Interviewer: The target is an archaeal AsnC family transcriptional regulator: MDELDRKILKSLIEDGRASYREISKRVGAPPATVHARVKKLMSLGVIKGFAPVIDPVKLGLELTALILVRASGPYLVEVEKDIAEYENVCAVYDITGEYDIAVVARFRGREELNRFVKRLLAHRHVERTFTSIVLNVVKEDFTPRP

The starting minibinder is: MKYTVRLDDDAKIVYDPDDGFVDLIFKDGSVKRVSLEETKDGEVYAVFRYNGELKRVLVAKEEQ

The two are predicted to dock like this:
Amino acid sequence: MDELDRKILKSLIEDGRASYREISKRVGAPPATVHARVKKLMSLGVIKGFAPVIDPVKLGLELTALILVRASGPYLVEVEKDIAEYENVCAVYDITGEYDIAVVARFRGREELNRFVKRLLAHRHVERTFTSIVLNVVKEDFTPRP
Amino acid sequence: MKYTVRLDDDAKIVYDPDDGFVDLIFKDGSVKRVSLEETKDGEVYAVFRYNGELKRVLVAKEEQ
Repeated sequence: MDELDRKILKSLIEDGRASYREISKRVGAPPATVHARVKKLMSLGVIKGFAPVIDPVKLGLELTALILVRASGPYLVEVEKDIAEYENVCAVYDITGEYDIAVVARFRGREELNRFVKRLLAHRHVERTFTSIVLNVVKEDFTPRP
Repeated sequence: MKYTVRLDDDAKIVYDPDDGFVDLIFKDGSVKRVSLEETKDGEVYAVFRYNGELKRVLVAKEEQ
């Protein structure tokens, strides 16, 4: 990845709706070159896709929780995949420590969170959960900087 | 039905299984929301710092 690629990425991070013509002006390269570089970055998996950044509170998802899950070792991948299929789950991490899986999930309220945790514990290979409720989001930005 | 566990003269823990929240309630009426650890066997633990120490207190055992 060269300097031009980094400039194109920076431009797209600031405005994901920027046209190739707009990016061309910002980085000083022809639009055809920008198009080819974006296509390359997508084929290499550097750019995984394009999506709006959405405020969950504006959708009524006012409660966020960090949930640690302990699962039976032989079935860890199965449990992770099952958890990842829930629409309200934003992240699933395979982690080190006393727990095996870290989950970030959003809910409309306490009742939905409680039901979700009970569903996790109903999974035959889930042994234990540890739930921390997010009291305040100070910063949340998963976009890495080139 | 709520579960209550007395910590000491100054504080108690209340767990409401209907909404899944655990609160630490002090003698002066103040309330602190605390973390919850639950097992497949129906055990529910409150997990929190109290007087500088990490506490893990069984507050309920629900039937399967």

Designer: All structures and binding effects here are computed predictions, not measurements.

Interviewer: What does the binder mutation R56K do in the first trial?

Designer: R56 sits on a strand, near the target's similarly positive R128. Predicted binding is unchanged. Lysine leaves a positive charge beside R128, so any repulsion probably persists.

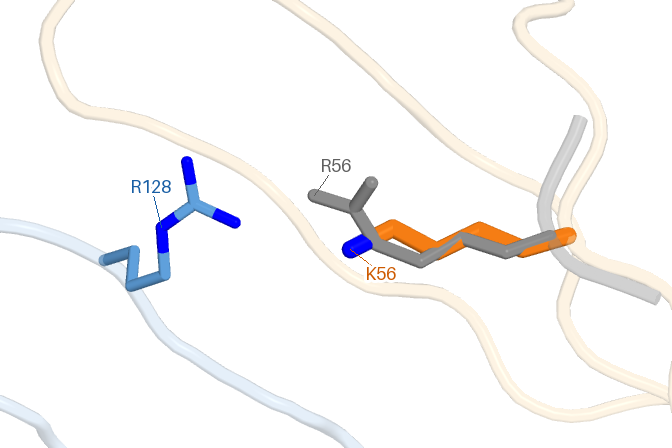
R56K beside target R128, with the old side chain in gray, the new one in orange and target residues in blue. Each close-up shows one of several predicted models, with close polar atoms joined by dashes; the text follows the consensus of the predictions, so the two can differ.

Interviewer: What about E37Y?

Designer: E37, on the strand that pairs with the target, forms a salt bridge with target R128, hydrogen-bonds to Y99 and rests against F130, though it also lies near the target's negative E98. The mutation is predicted to destabilize the complex greatly. No reliable pose emerges, but a bulky, neutral ring plausibly cannot reproduce glutamate's polar contacts.

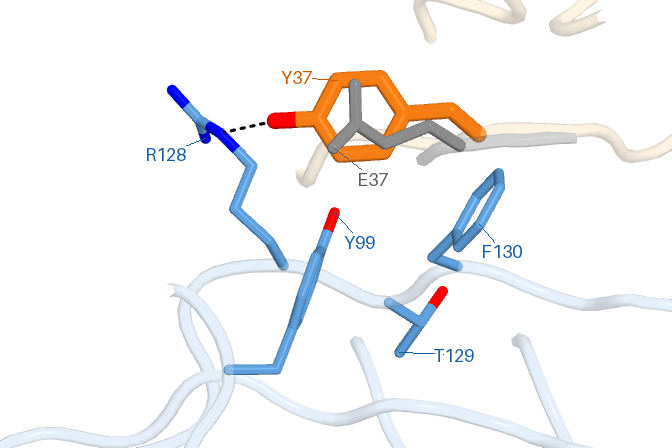
E37Y with target Y99, R128, T129 and F130.

Interviewer: And D19E?

Designer: D19, in a loop, makes a salt bridge with target R110. There is no predicted gain or loss. Glutamate makes the same bridge, so the loop seems to accommodate the extra length.

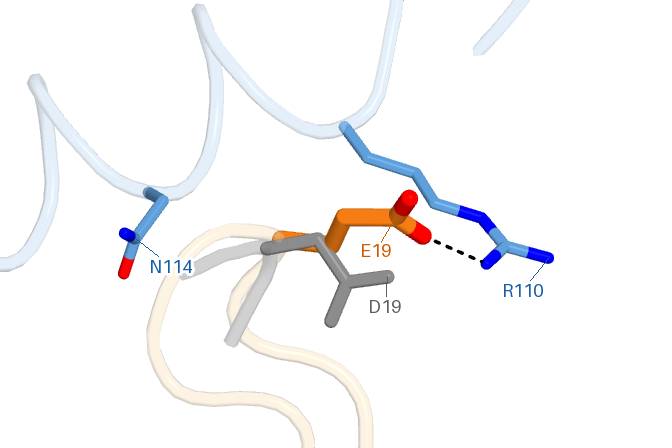
D19E with target R110 and N114.

Interviewer: How does E38N fare?

Designer: E38, on the pairing strand, has a salt bridge to target K118, contact with L121 and a backbone hydrogen bond to T129. Predicted binding is unchanged, so the parent keeps glutamate. Asparagine retains the latter two contacts, suggesting that the bridge is dispensable.

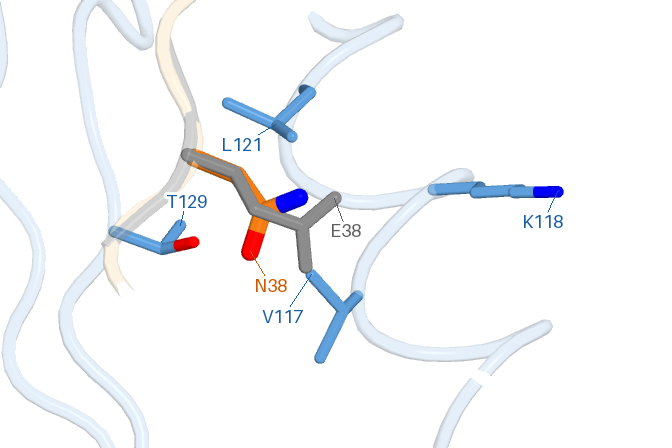
E38N with target V117, K118, L121 and T129.

Interviewer: What happens with E37S?

Designer: This removes the glutamate that engages target Y99, R128 and F130. The result is a poorer predicted binder. Its pose is uncertain, though serine is presumably too short to span those partners.

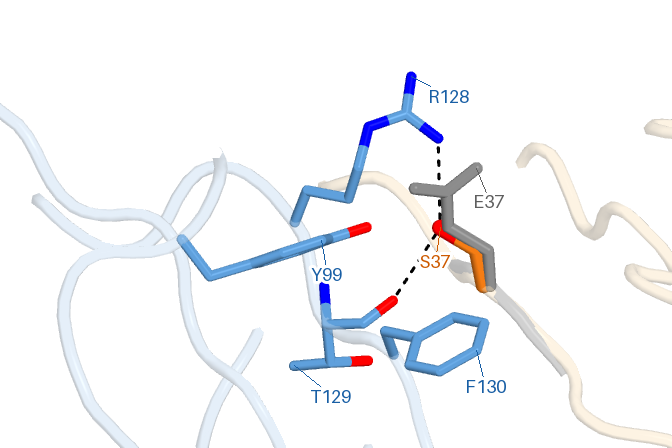
E37S with target Y99, R128, T129 and F130.

Interviewer: And F26Y?

Designer: F26 is a strand residue with no consistent target contact. Predicted binding stays level. Tyrosine makes none either, so its added hydroxyl probably has no partner on the target.

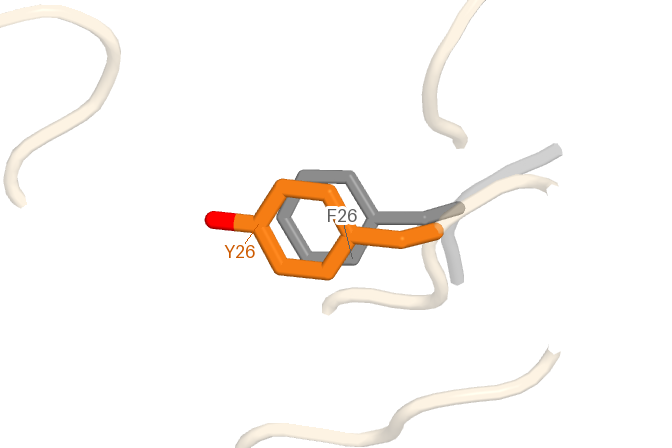
F26Y, with no target residue near enough to draw.

Interviewer: What does T39E do?

Designer: T39, on the pairing strand, leans against target R128. Predicted binding is unchanged. Glutamate keeps that contact and adds a salt bridge to R128, whose benefit may be offset by the cost of drawing a charge out of water.

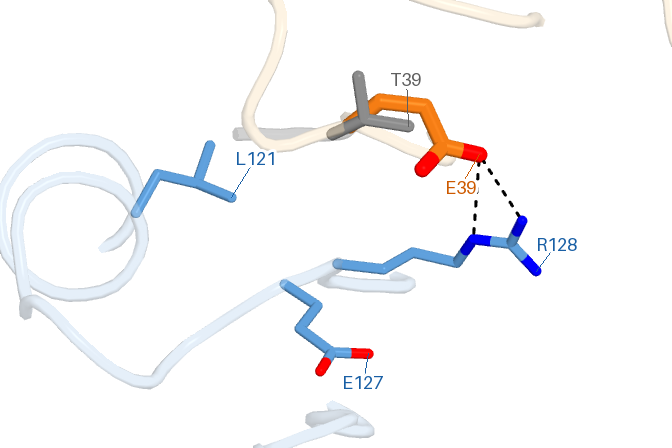
T39E with target L121, E127 and R128.

Interviewer: How about P17T?

Designer: The loop backbone at P17 hydrogen-bonds to target N114. The complex is predicted to be about as stable as before. Threonine only grazes N114, so that bond may contribute little.

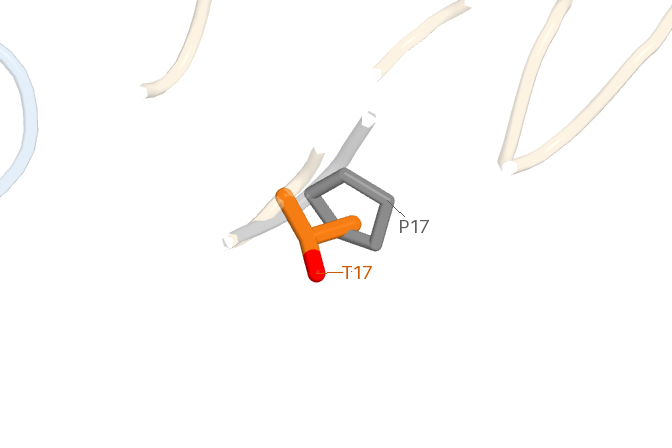
P17T, with no target residue close enough to show.

Interviewer: And D19Y?

Designer: This replaces the aspartate paired with target R110. Predicted binding holds steady. Tyrosine loses the salt bridge but lies against target R110 and E111, perhaps trading charge attraction for surface contact.

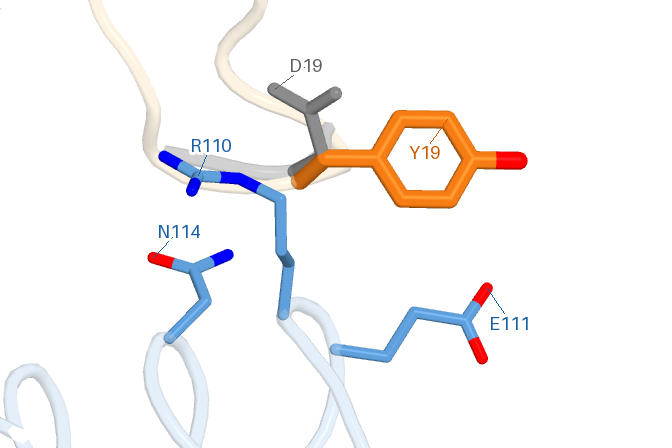
D19Y with target R110, E111 and N114.

Interviewer: What comes of L36F?

Designer: L36, on the pairing strand, shares a backbone hydrogen bond with target T131. Predicted binding is improved, and this design becomes the parent. Phenylalanine keeps the bond and also presses against T131, so the larger ring probably adds useful packing.

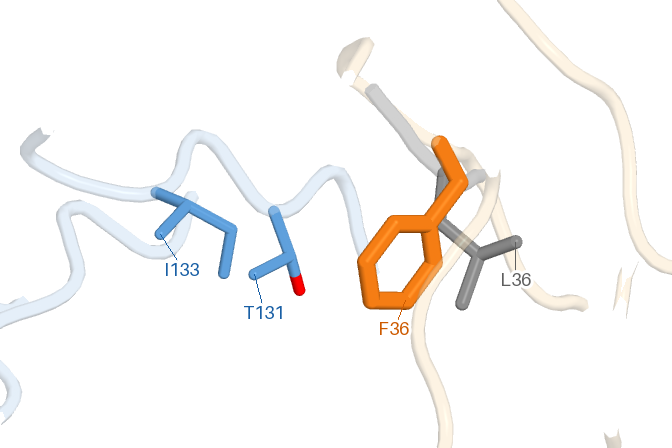
L36F with target T131 and I133.

Interviewer: What about K40E?

Designer: K40, in the loop after that strand, hydrogen-bonds to the target backbone at L121 and H123, while its own backbone pairs with target E127. The predicted loss is large. There is no dependable pose to inspect, but lysine can donate hydrogen bonds to backbone carbonyls, whereas glutamate would likely repel them.

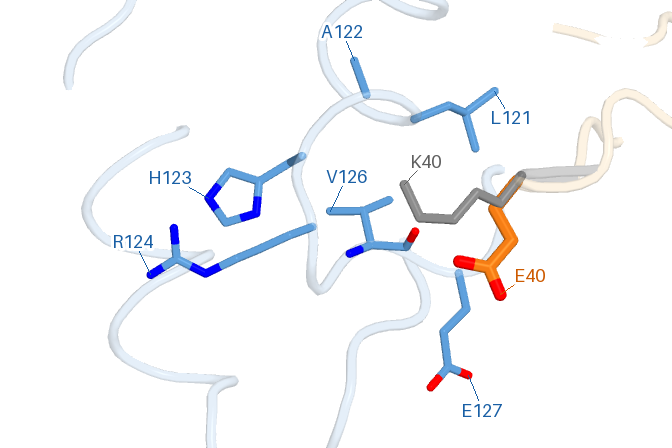
K40E with target L121, A122, H123, R124, V126 and E127.

Interviewer: And E62A?

Designer: E62, near the binder's C-terminus, forms a salt bridge with target K118. Predicted binding is unchanged. Alanine has no lasting target contact, which suggests that this bridge adds little.

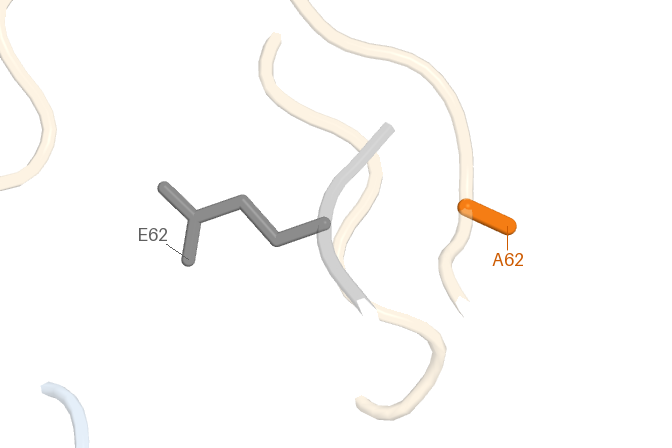
E62A, with the old binder overlaid on the new pose and no target residue near enough to draw.

Interviewer: What does E38N do in the current parent?

Designer: Here E38 touches target K118 and L121, with a salt bridge to the former and a backbone bond to T129. The mutation is predicted to stabilize the complex, making L36F/E38N the parent. Asparagine gives up K118, keeps L121 and T129, and reaches target V117. Elsewhere, the binder's D18 backbone gains a hydrogen bond to target N114, and F36 gains contact with target I133. Since E38N is neutral without L36F, its benefit appears to depend on that ring, perhaps through a small shift in how the strand sits.

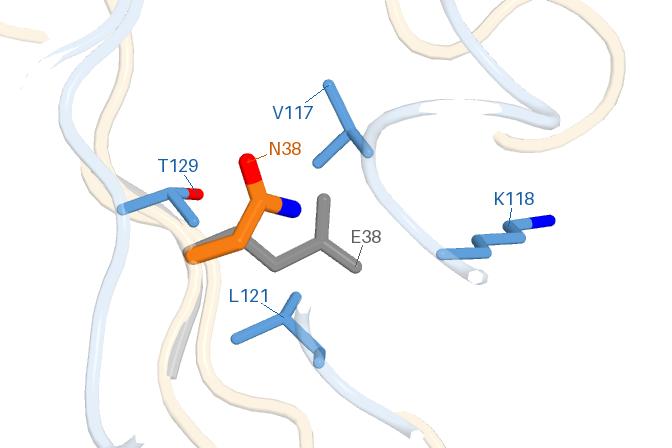
E38N in the L36F parent, with target V117, K118, L121 and T129.

Interviewer: How does Y45F fare?

Designer: Y45, on the following strand, only brushes target R128. No gain or loss is predicted. Phenylalanine's contact is just as marginal, so the hydroxyl seems unimportant.

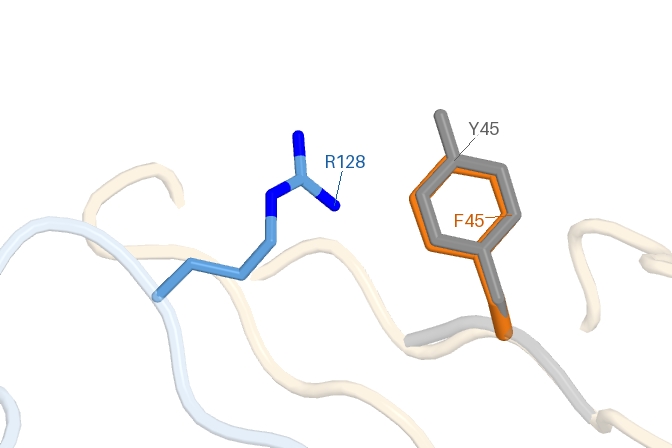
Y45F with target R128.

Interviewer: And K55L?

Designer: K55 lies on a strand and has no persistent contact with the target. Predicted binding is about the same. Leucine also stays out of the interface, which probably explains why.

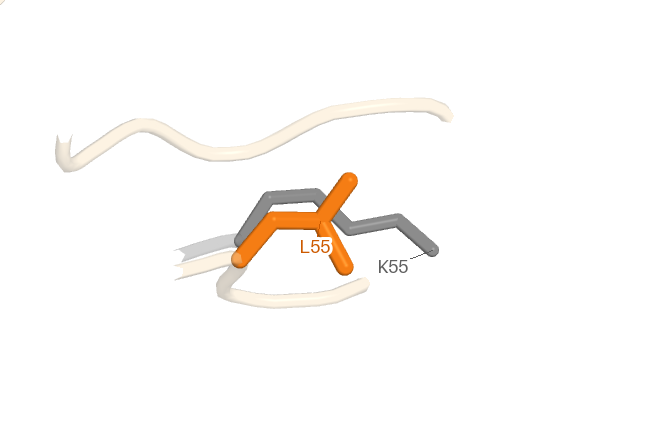
K55L, with no target residue close enough to show.

Interviewer: What happens with E37D?

Designer: In this parent, E37 still engages target Y99, R128 and F130. Predicted binding is sharply reduced. Aspartate keeps all three partners, including the salt bridge, but binder N38 loses target V117 and binder T39 loses target R128. The shorter side chain may hold its partners only by pulling the strand out of position.

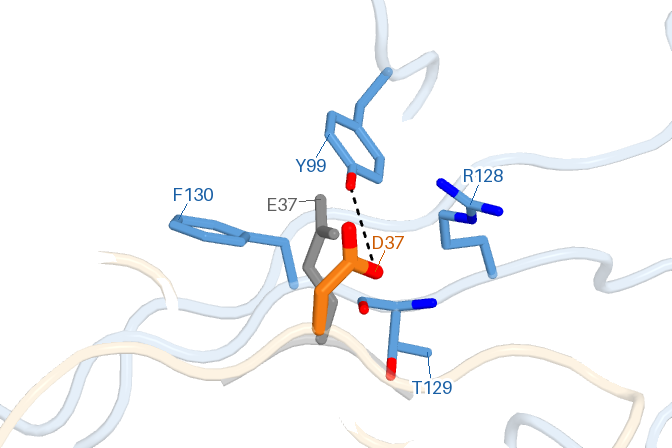
E37D with target Y99, R128, T129 and F130.

Interviewer: And E37N?

Designer: Starting from the same glutamate contacts with target Y99, R128 and F130, this gives a poorer predicted binder. Asparagine hydrogen-bonds to Y99 and the target's T129 backbone, but loses the salt bridge and the F130 contact. Aspartate fares worse despite keeping the charge, so the position seems to need glutamate's particular reach and shape.

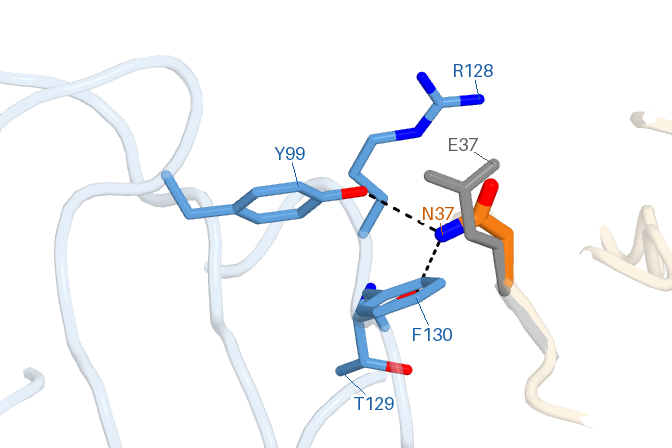
E37N with target Y99, R128, T129 and F130.

Interviewer: What does R33P do?

Designer: R33, on the strand preceding the pairing strand, rests against target I133 but puts its positive charge near target R110. The predicted gain is large, and the mutation is kept. Proline only skims target L135, while binder D23 gains a salt bridge with target R110 and binder E37 gains packing against target R128. Removing arginine plausibly relieves repulsion and frees R110 to pair with D23. Proline's rigidity may also matter, but no other substitution here separates the two effects.

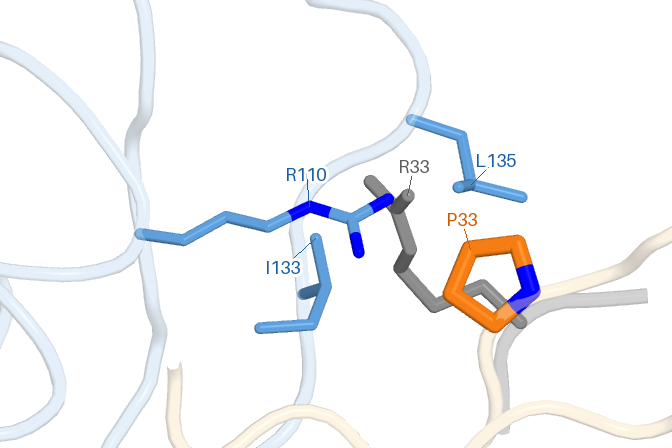
R33P with target R110, I133 and L135.

Interviewer: Which design is best overall?

Designer: R33P/L36F/E38N is a far better predicted binder than the start, with a confidently modelled interface. Its sequence is: MKYTVRLDDDAKIVYDPDDGFVDLIFKDGSVKPVSFENTKDGEVYAVFRYNGELKRVLVAKEEQ

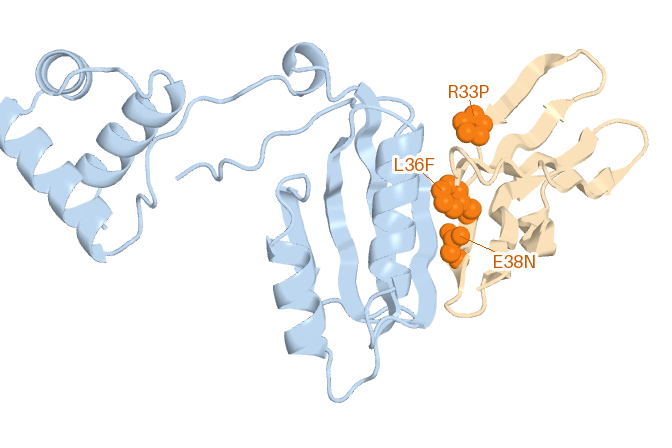
The whole final complex, with the target in pale blue, the binder in pale orange and the R33P/L36F/E38N side chains as orange spheres.

Interviewer: What does this target want from a binder?

Designer: The predictions favor backbone pairing of binder positions 36, 38 and 40 with target T131, T129 and E127. Along that stretch they prefer phenylalanine at 36, against target T131 and I133, and with it in place, neutral asparagine at 38. Position 37 appears to need glutamate to span target Y99, R128 and F130, and lysine suits 40, where it can bond to the target's backbone carbonyls. Binder F21, S35 and V47 add contacts, though their importance is untested.

Near target R110, the predictions favor proline over arginine at binder position 33, with the binder's acidic D19 and D23 forming salt bridges, although position 19 also accepts glutamate or tyrosine. They argue against shortening E37 or making it aromatic, reversing the charge at 40, and probably placing positive charge beside R110. A salt bridge alone is a weak guide, since adding one at binder position 39 or removing one at 62 leaves predicted binding unchanged.